# Designing an antibody against acyl-CoA dehydrogenase

The target is acyl-CoA dehydrogenase: MQTLEGGRIGIASQALGIAQGAFDQALAYSQEREQFGRPISTKQAIQFMLADMATQIEAARLLVYQAAYLKDQKLPHGKASSMAKVFASEVAMKVTTQAVQIHGGYGYSREYPVERMMRDAKITEIYEGTSEIQRLVIANHLIKGK

The starting antibody Fv, numbered sequentially along each chain: VH: DVQLQESGPSLVKPSQTLSLTCSVTGDSITNLDGSWIRKFPGNRLEYMGYVQPLGGTVYNPSLKSRISITRDTSKNQYYLDLNSVTTEDTATYYCANTQDGYWGQGTLVTVSA VL: DIVLTQSPATLSVTPGNSVSLSCRASQSVELFLHWYQQKSHESPRLLIKFANIRHSGIPSRFSGSGSGTDFTLSINSVETEDFGMYFCQQSDEDPYTFGGGTKLEIK

Folding the sequences together gives this model.
């Protein structure tokens, strides 16, 4: 199969992957980079940022899986798809921004620069309808009881 | 502003492969979706498929065994290959970034013996 | 595939009058419905995206409405430059599909 999952679920899945990638880089960097003789991962501020990132990523993963499950079962999935899309894309923006902060002004790497991840995350916010469009879709379902 | 331009042959024989190039200026195709759309005689439009900004492709199932859409980000180009064409594939072919409303001028491809 | 049915197929109008063009989807497409104009020998021109958002540079006489399965493109005070084909297109589910078009012509 040469095709990928399209639409809102596809974009949400891509956003999730970007967020996971940025988190993995931030976690690895925090354990390698030292200040005052210890990895920066021992700093409480960094630990809290990493915990928040991981929590948001897991929440996004569950929403994407729920939307994908509903679609696979041929059940109504429009609301769930918009929820997954808006949440995962916004999480990707938050996580990539925090990954840059953890890298401190040196958010480059040879293999996968966090600045590129931020641009890719922004694309997932815009593509397949903006966050505003997604919220309107969700609201329509809530108001109509569906 | 983004500009797209189709290029390729205007005449293709039945059973051959139709190959078109879309050259894009004004932005990197890594920030854009790239779509191929054709208009048949009689004003019927068909969405053939697209390449997502991050590289994934989506094809119309009616074409799935014959179509290939690729890109080269270093040349900032999209490519369409349509295999085993028949006279029913005669159409004007467009490349487009439909999210932002940018369309190429279109190229008429005639399939005839 | 989601079928988009446009009506009427042809609409004759005197310039200065207002018209409404219909697009009906075979299943809900939420707000993921877009409108294009195509004049003879030109590429399609995006008019309205996501049911009711006018694209940049499109005159205010064009407006869109609807959600779900029923959508309308309205043209207030039609001008001579508005004659041509109008298509709706959905981007809710793959494959994306177009409607059959409405021809707007001078009465």
């Amino acid at each position: 199969m040469q095709t990928l999952e399209g639409g809102r679920i596809g974009i949400a899945s891509q956003a999730l992957g970007i967020a996971q990638g940025a988190f993995d880089q931030a976690l690895a960097y925090s354990q390698e980079r030292e200040q005052f003789g210890r990895p920066i991962s021992t700093k409480q501020a960094i630990q809290f940022m990493l915990a928040d990132m991981a929590t948001q990523i897991e929440a996004a993963r569950l929403l994407v899986y729920q939307a994908a499950y509903l679609k696979d079962q041929k059940l109504p999935h429009g609301k769930a798809s918009s929820m997954a899309k808006v949440f995962a894309s916004e999480v990707a923006m938050k996580v990539t921004t925090q990954a840059v902060q953890i890298h401190g002004g040196y958010g480059y790497s040879r293999e996968y620069p966090v600045e590129r991840m931020m641009r890719d995350a922004k694309i997932t916010e815009i593509y397949e309808g903006t966050s505003e469009i997604q919220r309107l879709v969700i609201a329509n379902h809530l108001i109509k009881g569906k | 502003d983004v500009q797209l331009q189709e290029s390729g042959p205007s005449l293709v024989k039945p059973s051959q492969t139709l190959s078109l190039t879309c050259s894009v200026t004004g932005d990197s195709i890594t920030n854009l979706d790239g779509s191929w759309i054709r208009k048949f005689p009689g004003n019927r439009l068909e969405y053939m498929g697209y390449v997502q900004p991050l590289g994934g492709t989506v094809y119309n199932p009616s074409l799935k065994s014959r179509i290939s859409i690729t890109r080269d980000t270093s040349k900032n180009q999209y490519y369409l290959d349509l295999n085993s064409v028949t006279t029913e594939d005669t159409a004007t072919y467009y490349c487009a970034n439909t999210q932002d409303g940018y369309w190429g001028q279109g190229t008429l491809v005639t399939v005839s013996a | 595939d989601i079928v988009l049915t446009q009506s009427p197929a042809t609409l004759s109008v005197t310039p200065g009058n207002s018209v409404s063009l219909s697009c009906r989807a075979s299943q809900s497409v939420e707000l993921f419905l877009h409108w294009y104009q195509q004049k003879s020998h030109e590429s399609p021109r995006l008019l309205i995206k996501f049911a009711n958002i006018r694209h940049s540079g499109i005159p205010s006489r064009f407006s869109g409405s609807g959600s779900g399965t029923d959508f309308t493109l309205s043209i207030n005070s039609v001008e001579t430059e508005d004659f041509g084909m109008y298509f709706c297109q959905q981007s809710d589910e793959d494959p994306y599909t177009f409607g059959g078009g409405t021809k707007l012509e001078i009465k």

All structures here are modeled, and every effect on binding is predicted rather than measured.

## The light chain near target R8 and H141

Could D to Q at light position 92 weaken the interaction with the target? Unlikely; predicted binding stays similar, so the starting design remains the parent, the best design so far. This CDR-L3 residue trades a salt bridge with target R8 for a hydrogen bond. Light E30 gains its own bridge to R8, which may compensate, though it loses packing on target V137, as light F32 does on target I133.

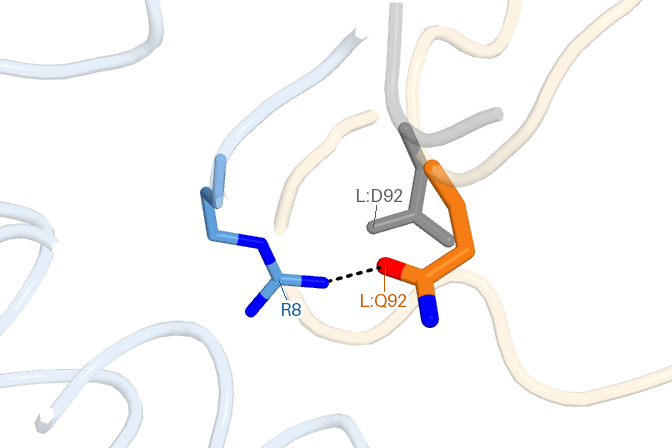
D to Q at light 92 beside target R8, with the old side chain gray, the new one orange and target residues blue. Throughout, dashed lines are the polar contacts of just the one model drawn; the text goes by what most predictions agree on, which may be fewer bonds.

Does E to L at light position 30 give better predicted affinity than the parent has? No, poorer, and it is dropped. In CDR-L1, E30 packs on target V137 and hydrogen-bonds to target H141. The variant has no reliable pose, but leucine's side chain cannot hydrogen-bond, a plausible reason for the loss.

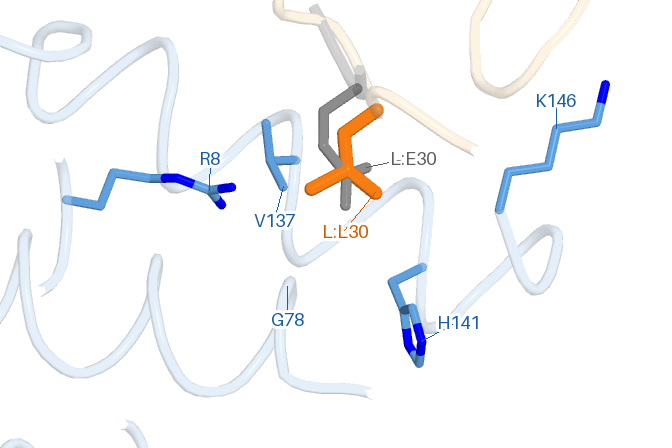
E to L at light 30, with target R8, G78, V137, H141 and K146.

## The heavy chain's CDR-H2 loop

Does P to T at heavy position 53 compromise recognition of the target? Yes, predicted recognition suffers greatly, and the parent stays. P53 rests against target I123 and Y127. The threonine variant cannot be placed confidently; proline's nonpolar ring may both suit this patch and hold the loop in shape.

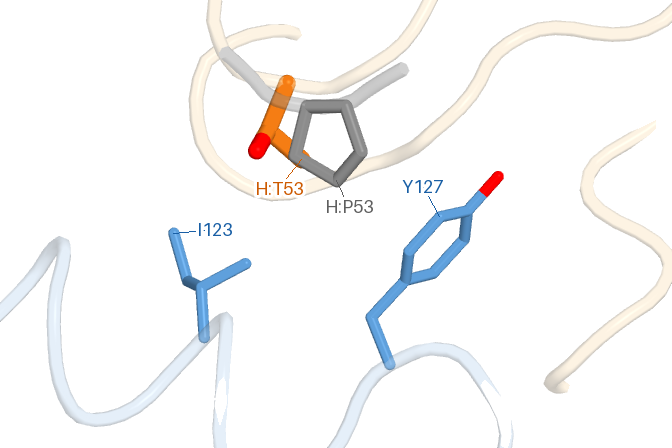
P to T at heavy 53, overlaid on the parent's pose, with target I123 and Y127.

Is the variant with Y to S at heavy position 59 likely to gain or lose affinity? It is predicted to lose a great deal and is set aside. Y59 packs against target T3, which serine is probably too short to reach. The variant's pose is uncertain, and that contact alone may not explain so large a drop.

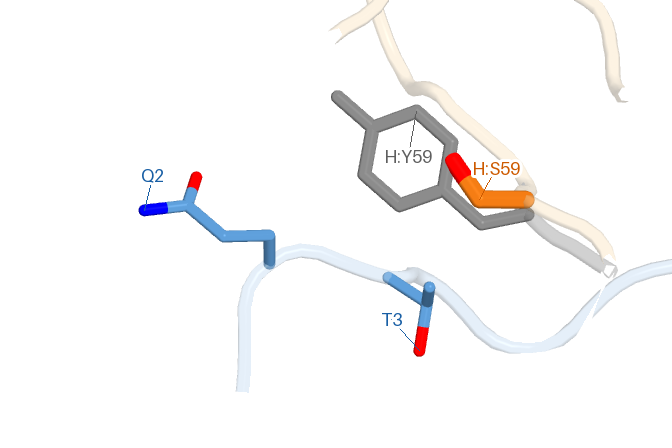
Y to S at heavy 59, overlaid on the parent's pose, with target Q2 and T3.

## CDR-L3 and the target's N-terminal stretch

How does Y to R at light position 96 alter the interaction? The modeled interaction is enhanced, and this variant becomes the parent. Where tyrosine hydrogen-bonds to target E128, arginine forms a salt bridge, so complementary charge probably helps. Nearby, light E93 gains a hydrogen bond to target H77.

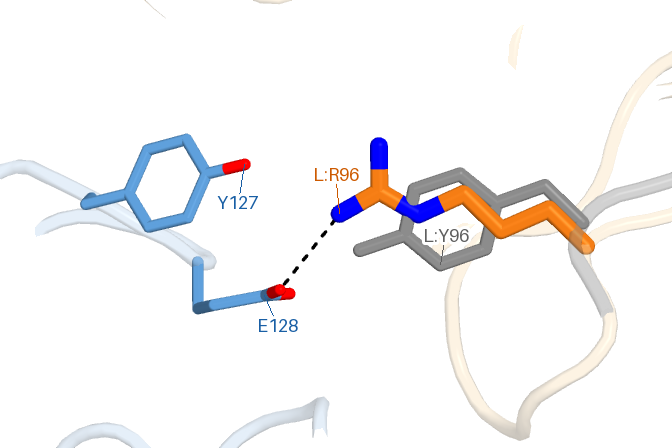
Y to R at light 96, with target Y127 and E128.

Could T to S at heavy position 57 weaken the interaction? Unlikely; it is expected to stay similar, and the parent is retained. Both residues hydrogen-bond to target L4 from backbone to backbone, a link that should not need threonine's methyl group.

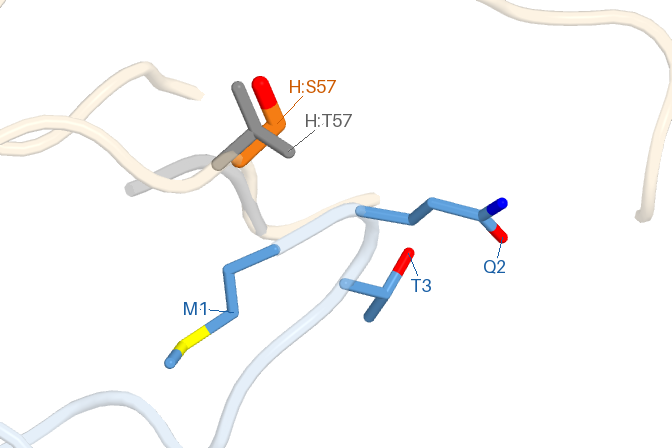
T to S at heavy 57, with target M1, Q2 and T3.

Does E to D at light position 93 improve on the parent's affinity? No, predicted affinity is about equal, so E93 stays. The shorter aspartate gives up the hydrogen bond to target H77 and only grazes target K71, suggesting that this bond contributes little.

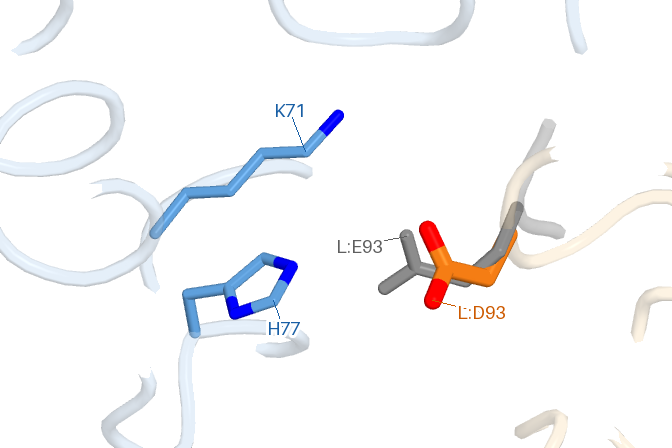
E to D at light 93, with target K71 and H77.

## Both chains around target I133 and V137

Do Y to W at heavy position 50 and F to I at light position 32 compromise recognition? Yes, severely in the prediction, and neither is kept. Heavy Y50 only brushes target G6, G7, Y127 and E128, while light F32 packs on target R8, I133 and V137. No dependable pose emerges. Tryptophan may crowd its site, or isoleucine may cover less than the aromatic ring, but the effects cannot be separated.

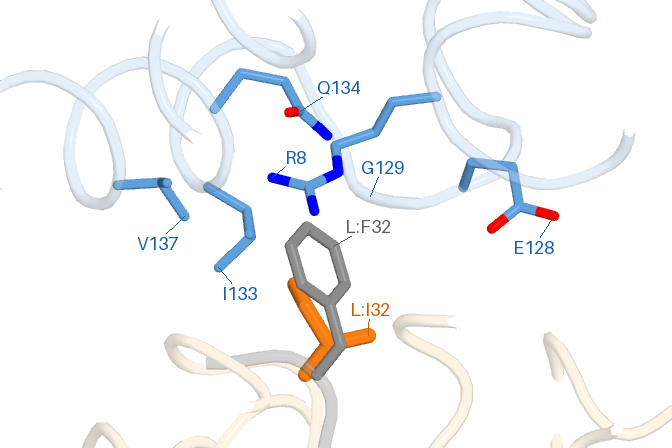
F to I at light 32, with target R8, E128, G129, I133, Q134 and V137.

Is a variant with G to L at heavy position 55 and F to N at light position 32 likely to gain or lose affinity? A large loss is predicted, and the parent stands. Heavy G55 barely meets target M1, and the variant's placement is uncertain. Leucine could strain CDR-H2, while polar asparagine seems ill suited to target I133 and V137. Both steps replacing F32 fare badly, which suggests its ring matters, though neither isolates it.

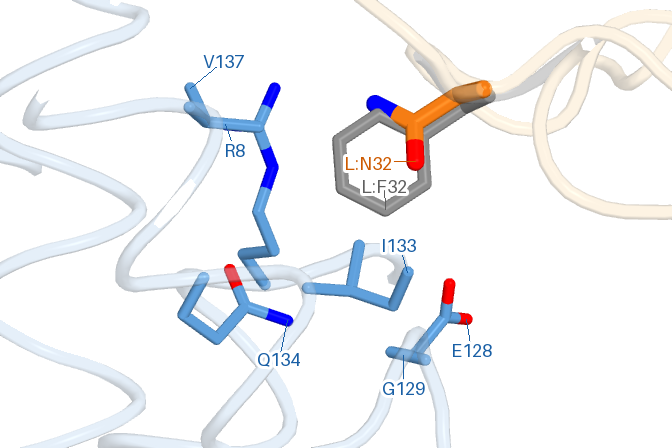
F to N at light 32, overlaid on the parent's pose, with target R8, E128, G129, I133, Q134 and V137.

How do T to I at heavy position 57 and E to D at light position 30 alter the interaction? They leave its predicted strength about the same and are not adopted. Heavy I57 keeps the backbone bond to target L4 and adds packing on target M1. Light D30 still packs on target V137 and hydrogen-bonds to H141, giving up packing on that histidine while gaining a salt bridge to target R8. Unlike leucine, it preserves the carboxylate, which may be why it is tolerated.

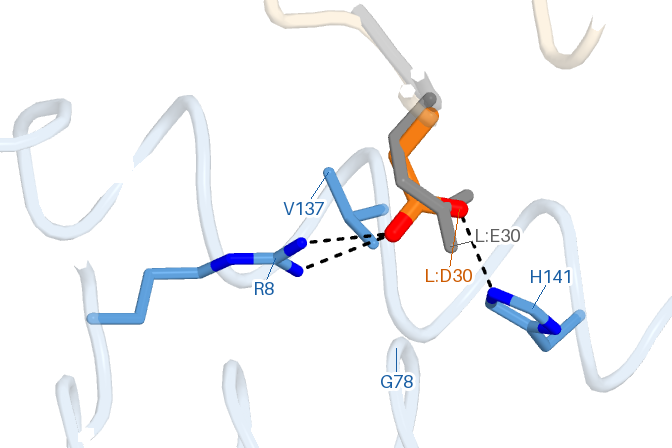
E to D at light 30, with target R8, G78, V137 and H141.

Could N to K at heavy position 31 and I to T at light position 53 weaken the interaction? Yes, they are predicted to weaken it sharply, and both are discarded. Heavy N31, in CDR-H1, has no consistent target contact, and light I53, in CDR-L2, only skims target I133. The variant has no trustworthy pose, and these sparse contacts do not explain the result.

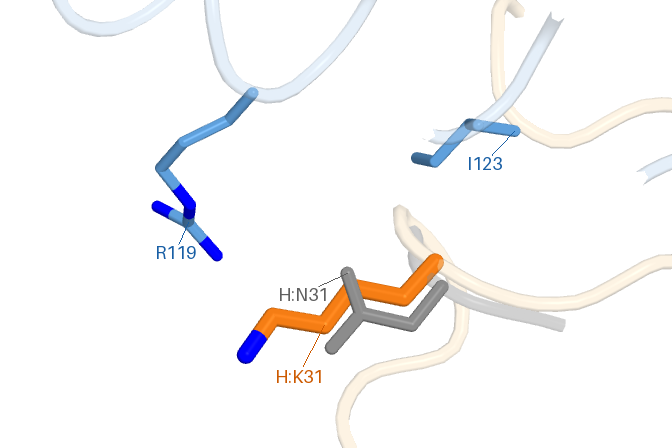
N to K at heavy 31, overlaid on the parent's pose, with target R119 and I123.

## Around target Y127 and E128

Do Y to R at heavy position 50 and R to K at light position 96 give better affinity than the parent has? No, computed affinity is about equal, and the parent is unchanged. Light K96 maintains the salt bridge to target E128, and heavy R50 replaces tyrosine's glancing contacts with its own bridge to that glutamate. Heavy T57 and Q99 also gain hydrogen bonds to the backbone of target Q2 and I126, respectively. Perhaps E128 gains little from another positive partner, or the substitutions offset each other.

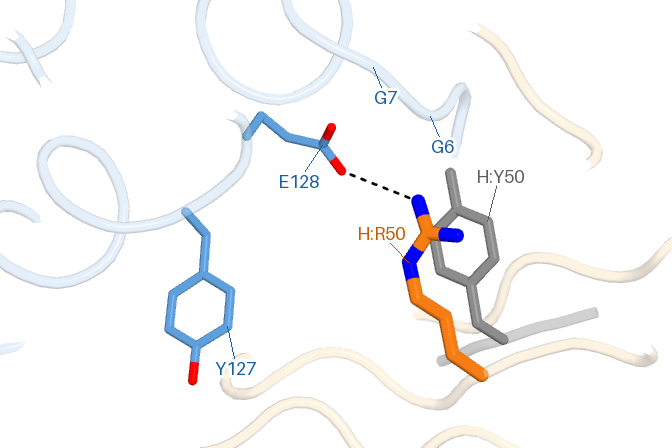
Y to R at heavy 50, with target G6, G7, Y127 and E128.

Do Q to N at heavy position 52 and T to I at heavy position 57 compromise recognition? No, predicted recognition improves, and both enter the new parent. The shorter N52 retains the hydrogen bond to target Q14 and the packing on target Y127. I57 keeps the backbone bond to target L4 and adds one to target Q2, while heavy Q99 loses its packing on Y127. CDR-H2 may sit better against the target's N-terminal stretch, but neither substitution is tested alone, so the credit belongs to the pair.

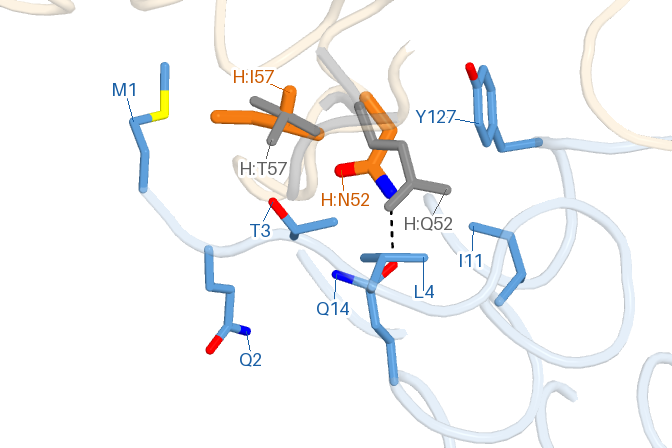
Q to N at heavy 52 and T to I at heavy 57, with target M1, Q2, T3, L4, I11, Q14 and Y127.

Is a variant with D to G at heavy position 33 and H to N at light position 55 likely to gain or lose affinity? It is predicted to gain, and both substitutions are kept. Heavy D33 packs on target Y127, whereas G33 hydrogen-bonds to it through its own backbone. Heavy N97 gains a hydrogen bond to Y127, and heavy Q99 packs on it again as heavy N52 stops doing so. Heavy Y50 now bonds to the backbone of target G7. Removing the aspartate may let Y127 settle in. Light 55 has no steady target contact in either form, though an indirect contribution remains possible.

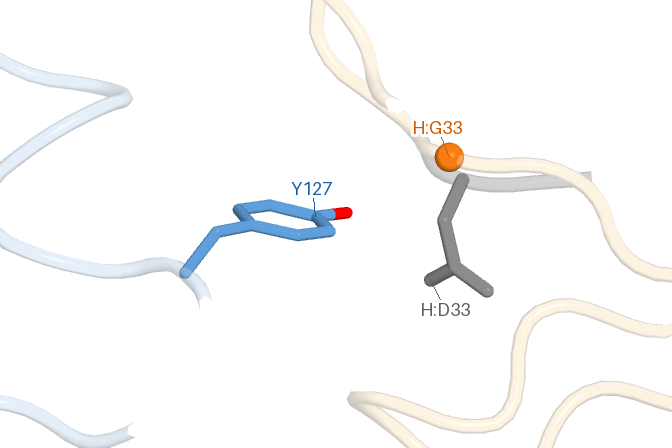
D to G at heavy 33, with target Y127.

## What the target wants from a binder

The best design carries heavy G33, N52 and I57 with light N55 and R96. Its predicted binding is far better than the starting design's, with moderate confidence in the modeled interface.

Its sequence is: VH: DVQLQESGPSLVKPSQTLSLTCSVTGDSITNLGGSWIRKFPGNRLEYMGYVNPLGGIVYNPSLKSRISITRDTSKNQYYLDLNSVTTEDTATYYCANTQDGYWGQGTLVTVSA VL: DIVLTQSPATLSVTPGNSVSLSCRASQSVELFLHWYQQKSHESPRLLIKFANIRNSGIPSRFSGSGSGTDFTLSINSVETEDFGMYFCQQSDEDPRTFGGGTKLEIK

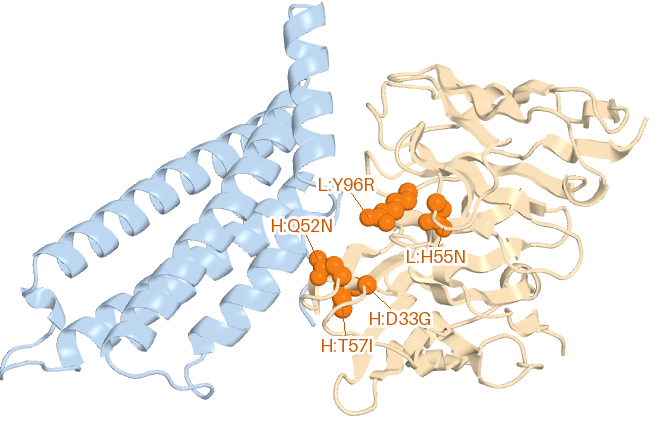
The whole final complex, with the target pale blue, the binder pale orange and side chains that differ from the start as orange spheres.

The predictions favor a positive side chain at light 96 facing target E128, and a carboxylate at light 30 beside target H141. Light D92 pairs with target R8 and light E93 with target K71 and H77, though these tolerate glutamine and aspartate, respectively. Nonpolar light L31, F32 and F50 cover the patch formed by target I133, L136 and V137.

On the heavy chain, they favor P53 and L54 against target I123, a small amide at 52 for target Q14, and tyrosine at 59. Position 57 bonds to target L4 through its backbone and accepts several side chains. Target Y127 appears best served by room at heavy 33, with heavy P53, N97 and Q99 around it.

The predictions disfavor leucine at light 30, threonine at heavy 53 and serine at heavy 59. Paired substitutions also argue, less conclusively, against replacing light F32 and against assuming that positions with little contact are safe to change.